Biochemist: What are we starting from?

Structural biologist: The target is a thioredoxin-like fold domain-containing protein from an Oceanospirillaceae bacterium, and its partner is a 63-residue minibinder. All the structures and binding outcomes here are computed, not measured.

Target: MLPISSVWADTFVVFERPQQLHPDRVLVLVAEIENCSFCERVKQDFLLPLSLNKQWSSRFQVARIDLDSPQKLVDFVGQTTSQKAFAASLGADFSPTLMFLNPLSGARVGEDIVGLVTPDFYGFYLQQQIARAHEQLSQ

Starting binder: QSFRFNFYRRDGQYVLKAALFYYRRDGRREILAFMLRRADNPAEMIRLARRAMALFRRLARRR

Predicted structure:
Amino acid sequence: MLPISSVWADTFVVFERPQQLHPDRVLVLVAEIENCSFCERVKQDFLLPLSLNKQWSSRFQVARIDLDSPQKLVDFVGQTTSQKAFAASLGADFSPTLMFLNPLSGARVGEDIVGLVTPDFYGFYLQQQIARAHEQLSQ
Amino acid sequence: QSFRFNFYRRDGQYVLKAALFYYRRDGRREILAFMLRRADNPAEMIRLARRAMALFRRLARRR
Repeated sequence: MLPISSVWADTFVVFERPQQLHPDRVLVLVAEIENCSFCERVKQDFLLPLSLNKQWSSRFQVARIDLDSPQKLVDFVGQTTSQKAFAASLGADFSPTLMFLNPLSGARVGEDIVGLVTPDFYGFYLQQQIARAHEQLSQ
Repeated sequence: QSFRFNFYRRDGQYVLKAALFYYRRDGRREILAFMLRRADNPAEMIRLARRAMALFRRLARRR
């Protein structure tokens, strides 16, 4: 049984395969590393509240990858690779990085948010990118 | 606006912690961006530092 304090730390699932994704929701892919306070701030202060907001929750879904992890996943072309190699293939170098992807193809449908940028405005920027990405999916 | 790059060694790896910031009128530092990455060797650290600088220059130009 996990301690109560550990339960809230991993609210979002790890990306393991495209088949786990809802086909009509923008994939917000979080590239992170262990012991990243900026990543925790992004997840807890911005992604989690937005994922619980009924005006937004049907437009996106969140999954995580670790930039340094050898843990395996199946990519968007059906090949097994590591989280580290997959993140590198997407050009994600820094923690945290949010990528906005088509859940079926893995193609970018929004502009990456690299780093915890402009904390006072991060929520508005996040909403803007989800809205752009969701519109792109509908086209 | 100012960049700060901290390079240090932790648990046998190199760590880059990068920040873009400015000083407010009251002298307090306002952070515009934070990011970090680990690397296994100095060549990768150099690549990451160049990439971080390019990203911060783009952020500093935005309105």

Biochemist: How does the binder sit?

Structural biologist: Its third strand runs along the target's loops, with Leu32, Phe34 and Leu36 making backbone hydrogen bonds to the target's Thr118, Leu116 and Ser95, respectively. Its helix covers the target's Phe94, and its Arg37, Arg47 and Arg51 form salt bridges with the target's Asp93.

Biochemist: The first candidate changes the binder's Lys17 to Ile and Met35 to Tyr. What happens?

Structural biologist: It underperforms the start in silico. Lys17, on the second strand, grazes the target's Phe38, and Met35, on the third, rests against its Phe94. The candidate has no reliable modelled placement, so I can't blame either replacement individually.

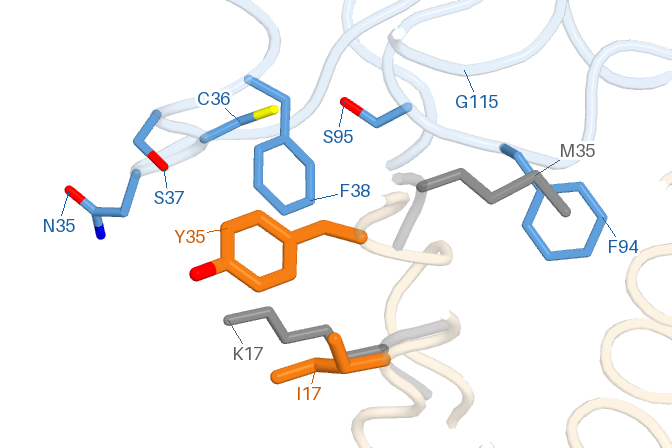
Met35 to Tyr and Lys17 to Ile laid onto the earlier pose near target Phe38 and Phe94, with old side chains gray, new ones orange and target residues blue. Here and below, any dashes link polar atoms that lie close in one sampled model; only those that persist from model to model count as bonds in the text.

Biochemist: What about Leu32 to Ile with Leu59 to Ile?

Structural biologist: That is predicted to be neutral. Position 32 keeps its bond to the target's Thr118, which needs only backbone. On the helix, position 59 trades a glancing contact with the target's Val117 for one with Val114.

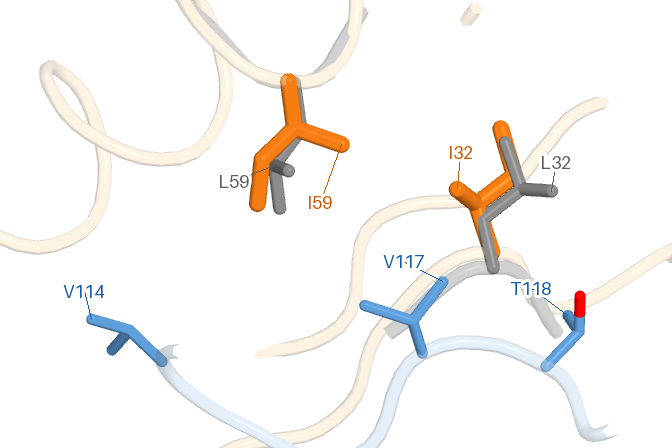
Leu32 to Ile and Leu59 to Ile beside target Val114, Val117 and Thr118.

Biochemist: And Leu36 to Met?

Structural biologist: Predicted affinity is higher, making this the best design so far. Leucine touches the target's Ile33 and Phe38; methionine touches Ile33 and Cys36, keeping the backbone bond to Ser95. The binder's Met35 also gains the target's Val114. A flexible, unbranched chain probably fits this hydrophobic patch more closely.

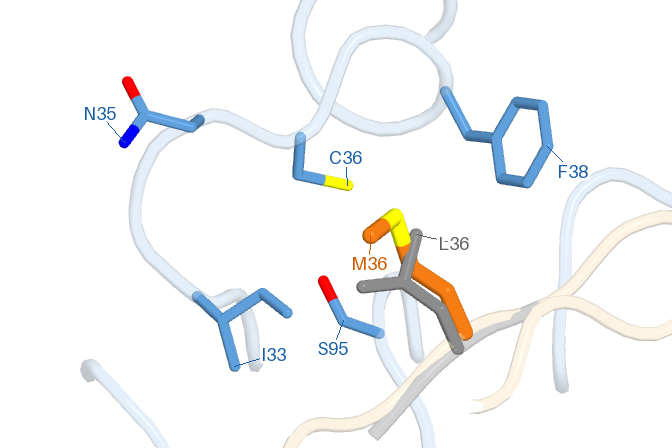
Leu36 to Met among target Ile33, Cys36, Phe38 and Ser95.

Biochemist: With Met36 in place, how do Arg37 to Pro and Arg51 to Lys fare?

Structural biologist: They are predicted to weaken binding. Lys51, on the helix, preserves the salt bridge to the target's Asp93. Pro37 retains only the target's Phe94, losing arginine's salt bridges to Asp68 and Asp93 and its hydrogen bond to the Asp93 backbone. I suspect proline, which lacks a backbone NH and suits strands poorly.

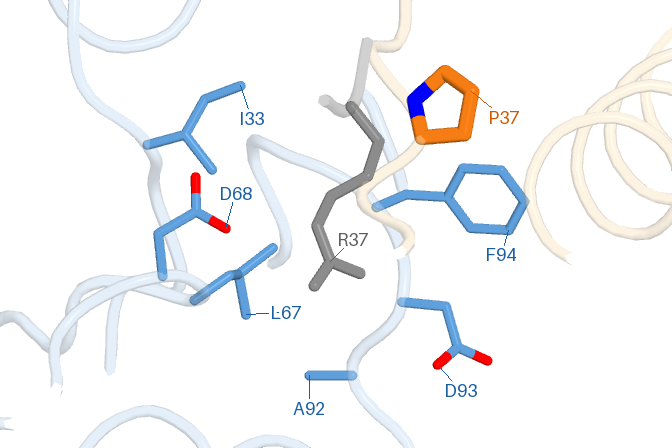
Arg37 to Pro near target Asp68, Asp93 and Phe94.

Biochemist: Suppose Phe34 goes to Trp and Arg51 to Tyr?

Structural biologist: Predicted affinity is lower. Trp34 keeps the target's Phe38 and adds contact with its Leu116. Tyr51 still lies against the target's Asp93 and Phe94 but cannot form a salt bridge, and the binder's Arg37 loses its bridge to Asp93 too. Either added bulk or lost charge could be responsible.

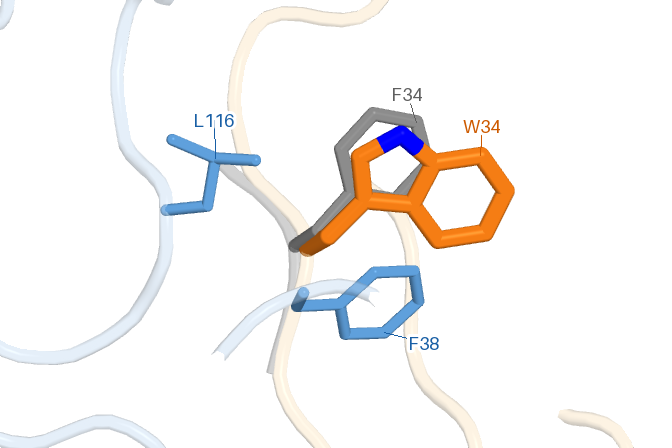
Phe34 to Trp beside target Phe38 and Leu116.

Biochemist: How about Phe34 to His with Ala52 to Leu?

Structural biologist: Together they are predicted to be harmless. His34 keeps the contact with the target's Phe38 and the backbone bond to Leu116, while Leu52, on the helix, meets the target's Phe94 as alanine does. Position 34 apparently tolerates a more polar ring.

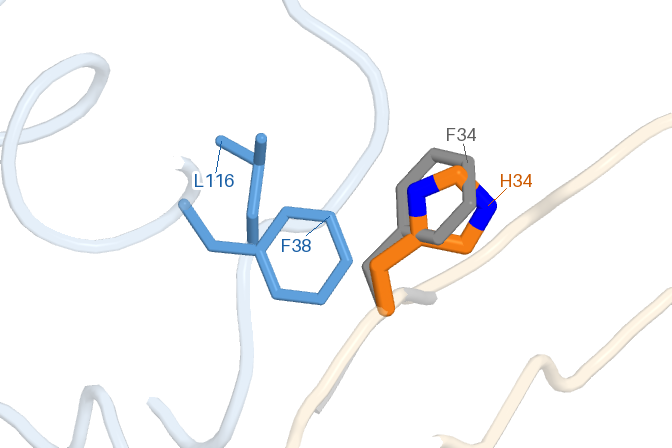
Phe34 to His beside target Phe38 and Leu116.

Biochemist: And Phe34 to Thr with Arg38 to Phe?

Structural biologist: Those are predicted to be highly deleterious. Beforehand, the binder's Arg38 touches the target's Ile33 and hydrogen-bonds to its Glu34 backbone; afterwards, the complex can't be modelled with confidence. Phenylalanine cannot donate a side-chain hydrogen bond, and threonine may be too short to reach the target's Phe38, but the effects are inseparable.

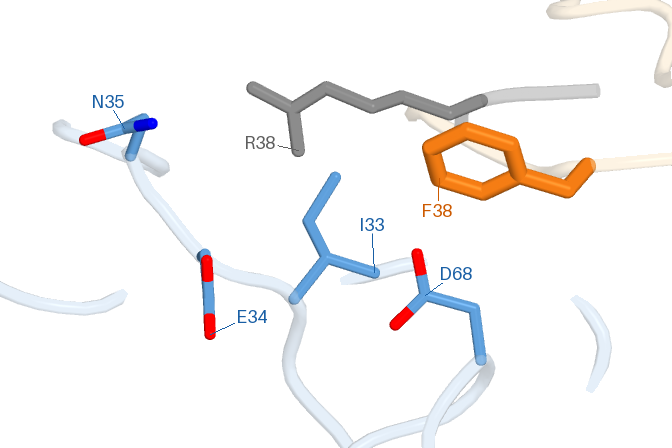
Arg38 to Phe near target Ile33, Glu34 and Asp68.

Biochemist: What does Arg62 to Met do?

Structural biologist: Predicted affinity is essentially unchanged. In the best design so far, this arginine at the helix's end only brushes the target's Glu111, and methionine finds no lasting partner. The position looks peripheral.

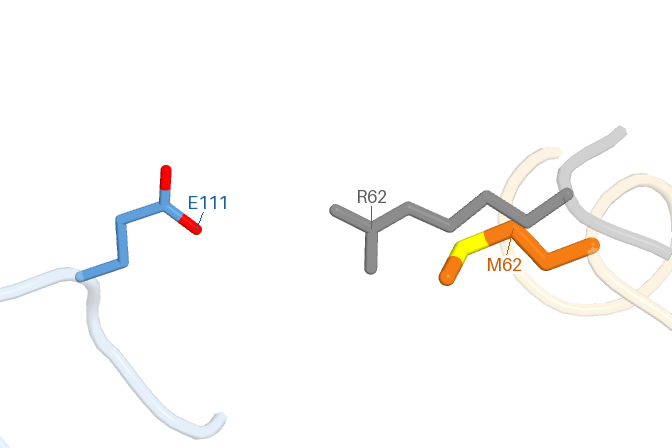
Arg62 to Met near target Glu111.

Biochemist: And Arg47 to Asn?

Structural biologist: It is predicted to be neutral. Asparagine gives up this helix position's salt bridge with the target's Asp93, and the binder's Arg37 loses its own. With Arg51 still nearby, those bridges may be redundant.

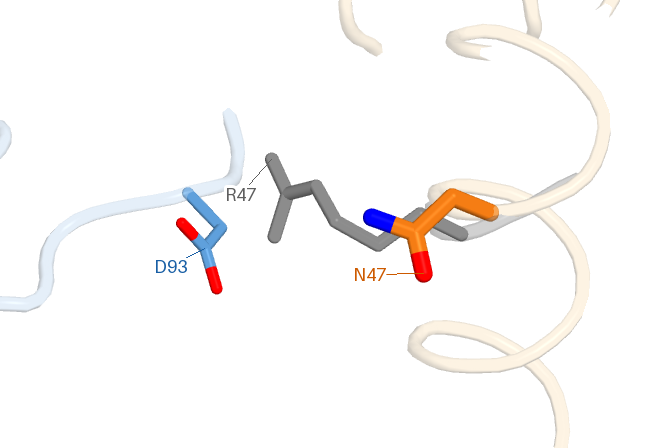
Arg47 to Asn near target Asp93.

Biochemist: What of Glu30 to Met with Met35 to Phe?

Structural biologist: The candidate performs about the same in silico. Met30 removes a negative charge near the target's Asp120 but makes no persistent contact. Phe35 keeps the target's Phe94 and loses Val114, while the binder's Ile31 and Phe34 gain the target's Pro119. The changes may offset one another.

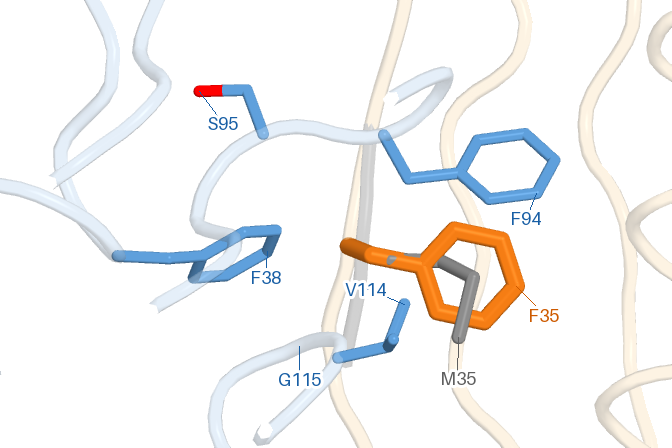
Met35 to Phe near target Phe94 and Val114.

Biochemist: Then Arg51 to Val with Leu55 to Phe?

Structural biologist: That pair is predicted to be harmless. Val51 loses the target's Asp93 but stays against Phe94, and Phe55 shifts its contact from the target's Phe94 to Val114. So a positive charge at 51 isn't indispensable, at least in this combination.

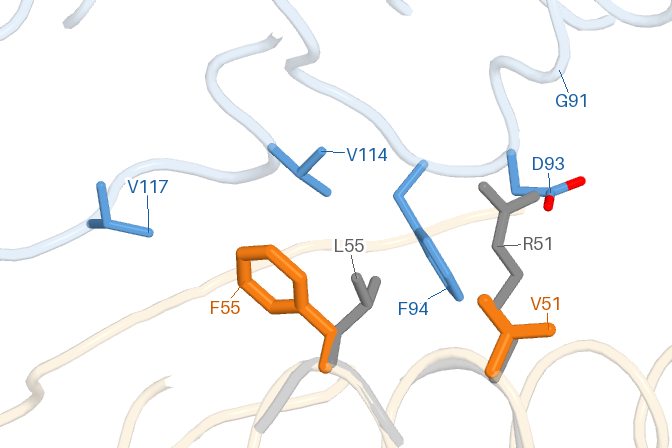
Arg51 to Val and Leu55 to Phe near target Asp93, Phe94 and Val114.

Biochemist: How does Arg38 to Lys compare?

Structural biologist: Predicted affinity holds steady. Lysine still touches the target's Ile33 but drops the hydrogen bond to its Glu34 backbone, suggesting that bond is dispensable.

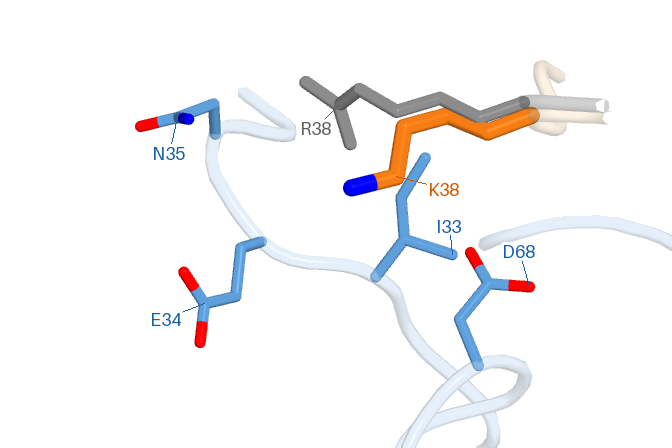
Arg38 to Lys near target Ile33 and Glu34.

Biochemist: What about Phe34 to Gln with Arg51 to Lys?

Structural biologist: This candidate strongly outperforms the best design so far in silico and takes its place. Gln34 keeps the target's Phe38 and the backbone bond to Leu116, and Lys51 keeps the target's Phe94 and the Asp93 salt bridge. The binder's Arg37 and Arg47 lose their bridges to that aspartate. The contacts don't explain the gain, and neither replacement appears alone, so neither gets the credit.

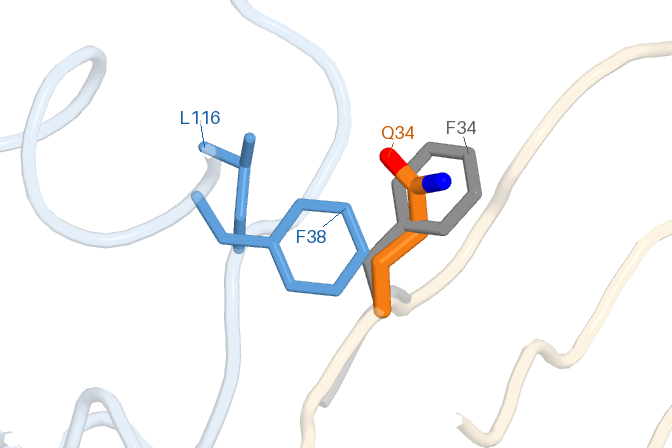
Phe34 to Gln beside target Phe38 and Leu116.

Biochemist: Building on that, what do Ala33 to Gln and Arg37 to Thr give?

Structural biologist: They are predicted to strengthen binding, and both carry forward. Where alanine skims the target's Leu116 and Val117, Gln33 lies against Val117 and hydrogen-bonds to the Val114 backbone. Thr37 gives up the target's Leu67 and Asp68, but keeps the bond to the Asp93 backbone and touches Phe94. Elsewhere, the binder's Arg10 gains hydrogen bonds to the backbone of the target's Glu34 and Asn35, and its Gln13 bonds to the target's Asp68. Glutamine's reach and threonine's liking for strands could both contribute.

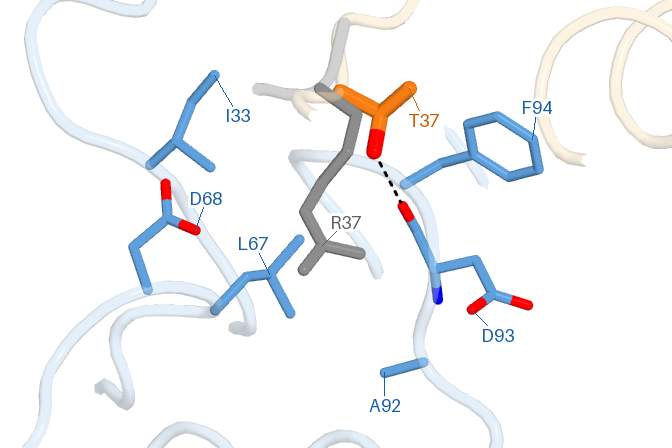
Arg37 to Thr near target Leu67, Asp68, Asp93 and Phe94.

Biochemist: From there, Arg10 to Met with Ala52 to Asp?

Structural biologist: Predicted affinity is far lower, and no dependable binding arrangement emerges. Methionine cannot make those first-strand hydrogen bonds to the target's Glu34 and Asn35, and aspartate puts a charge where alanine meets the target's Phe94. Either could be costly.

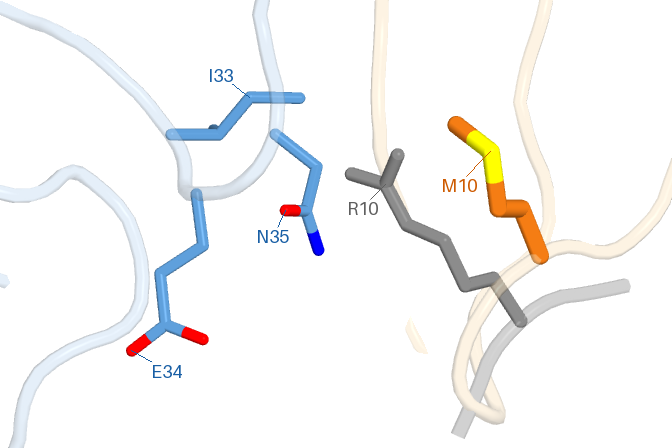
Arg10 to Met laid onto the earlier pose near target Ile33, Glu34 and Asn35.

Biochemist: And Ile46 to Met?

Structural biologist: It is predicted to be neutral. Neither side chain at this helix position holds a contact with the target, which presumably explains the indifference.

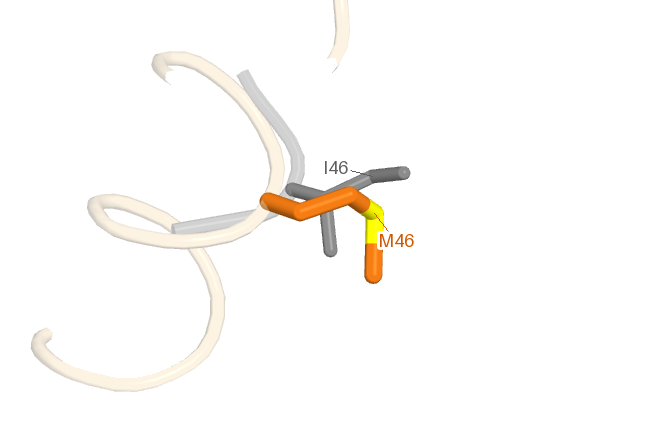
Ile46 to Met, with no target residue close enough to be drawn.

Biochemist: What happens with Ala52 to Val?

Structural biologist: It is predicted to be harmful. Valine still meets the target's Phe94, as Leu48 now does, but Lys51 no longer nestles against the target's Asp93. Since leucine is tolerated in an earlier pair, the trouble may be branching next to the helix backbone more than size.

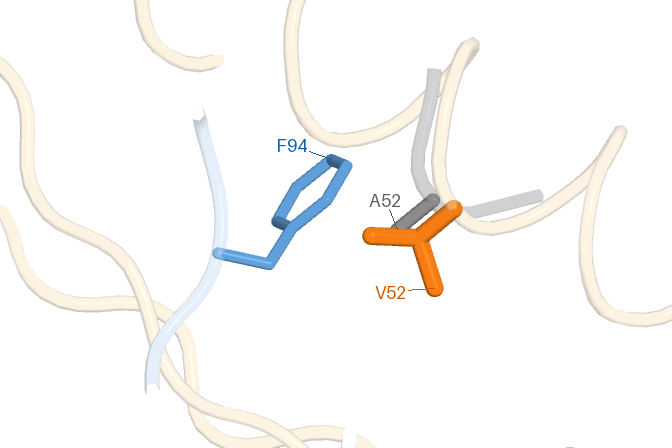
Ala52 to Val against target Phe94.

Biochemist: And Lys51 to Glu with Leu59 to Tyr?

Structural biologist: The pair underperforms in silico. Tyr59 makes fuller contact with the target's Val117, and Glu51 still touches its Phe94, but the salt bridge to Asp93 becomes an encounter between negative charges. Repulsion is plausible, though tyrosine may share the blame.

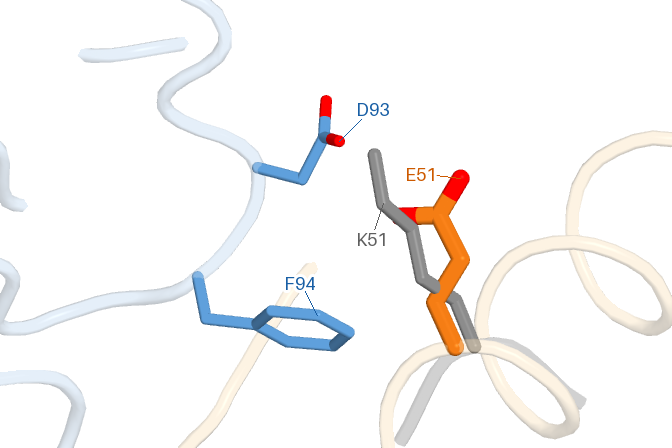
Lys51 to Glu near target Asp93 and Phe94.

Biochemist: How about Ala52 to Ile with Leu59 to Tyr?

Structural biologist: They are predicted to weaken binding. Tyr59 again reaches the target's Val117. Ile52 meets its Phe94, and Lys51 loses close packing with Asp93, just as with valine. That fits the branching idea, although tyrosine's part remains unresolved.

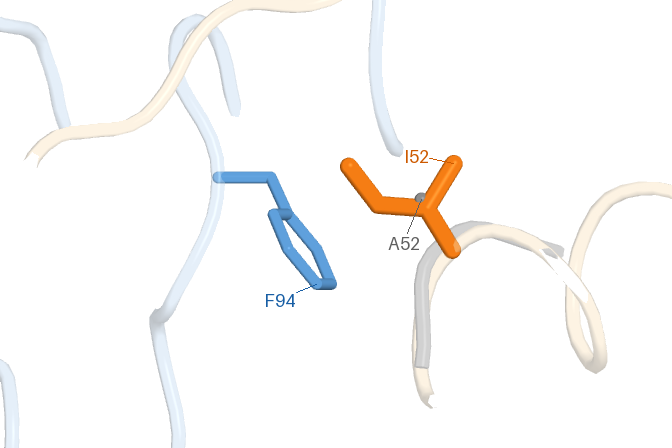
Ala52 to Ile against target Phe94.

Biochemist: So which design is best overall?

Structural biologist: The one combining Leu36 to Met, Phe34 to Gln, Arg51 to Lys, Ala33 to Gln and Arg37 to Thr. It far outperforms the start in silico, with a confidently predicted interface.

Final binder: QSFRFNFYRRDGQYVLKAALFYYRRDGRREILQQMMTRADNPAEMIRLARKAMALFRRLARRR

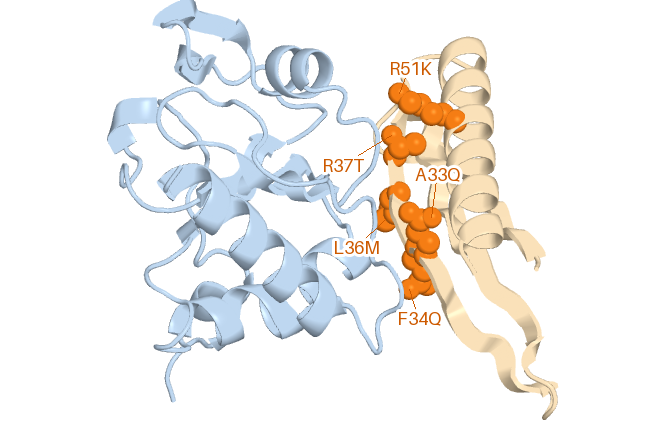
The final complex, with the target pale blue, the binder pale orange and side chains that differ from the start as orange spheres.

Biochemist: What does this target want from a binder?

Structural biologist: The predictions favor a strand whose positions 32, 34 and 36 bond through their backbone to the target's Thr118, Leu116 and Ser95. Flexible, hydrophobic Met36, beside the target's Ile33, Cys36 and Phe38, is the one individually demonstrated predicted gain. Gln34 with Lys51, and Gln33 with Thr37, are favored as pairs, offering polar side chains that also pack against the target. Around the target's Phe94, the favored design has nonpolar Met35, Ala52 and Leu55, with Lys51 facing Asp93. Arg10 and Gln13 add hydrogen bonds, while positions 46, 47 and 62 look permissive.

The predictions disfavor valine at 52. With less certainty, because these come in pairs, they argue against isoleucine or aspartate at 52, proline at 37, a negative charge at 51, tyrosine at 59, and combining threonine at 34 with phenylalanine at 38.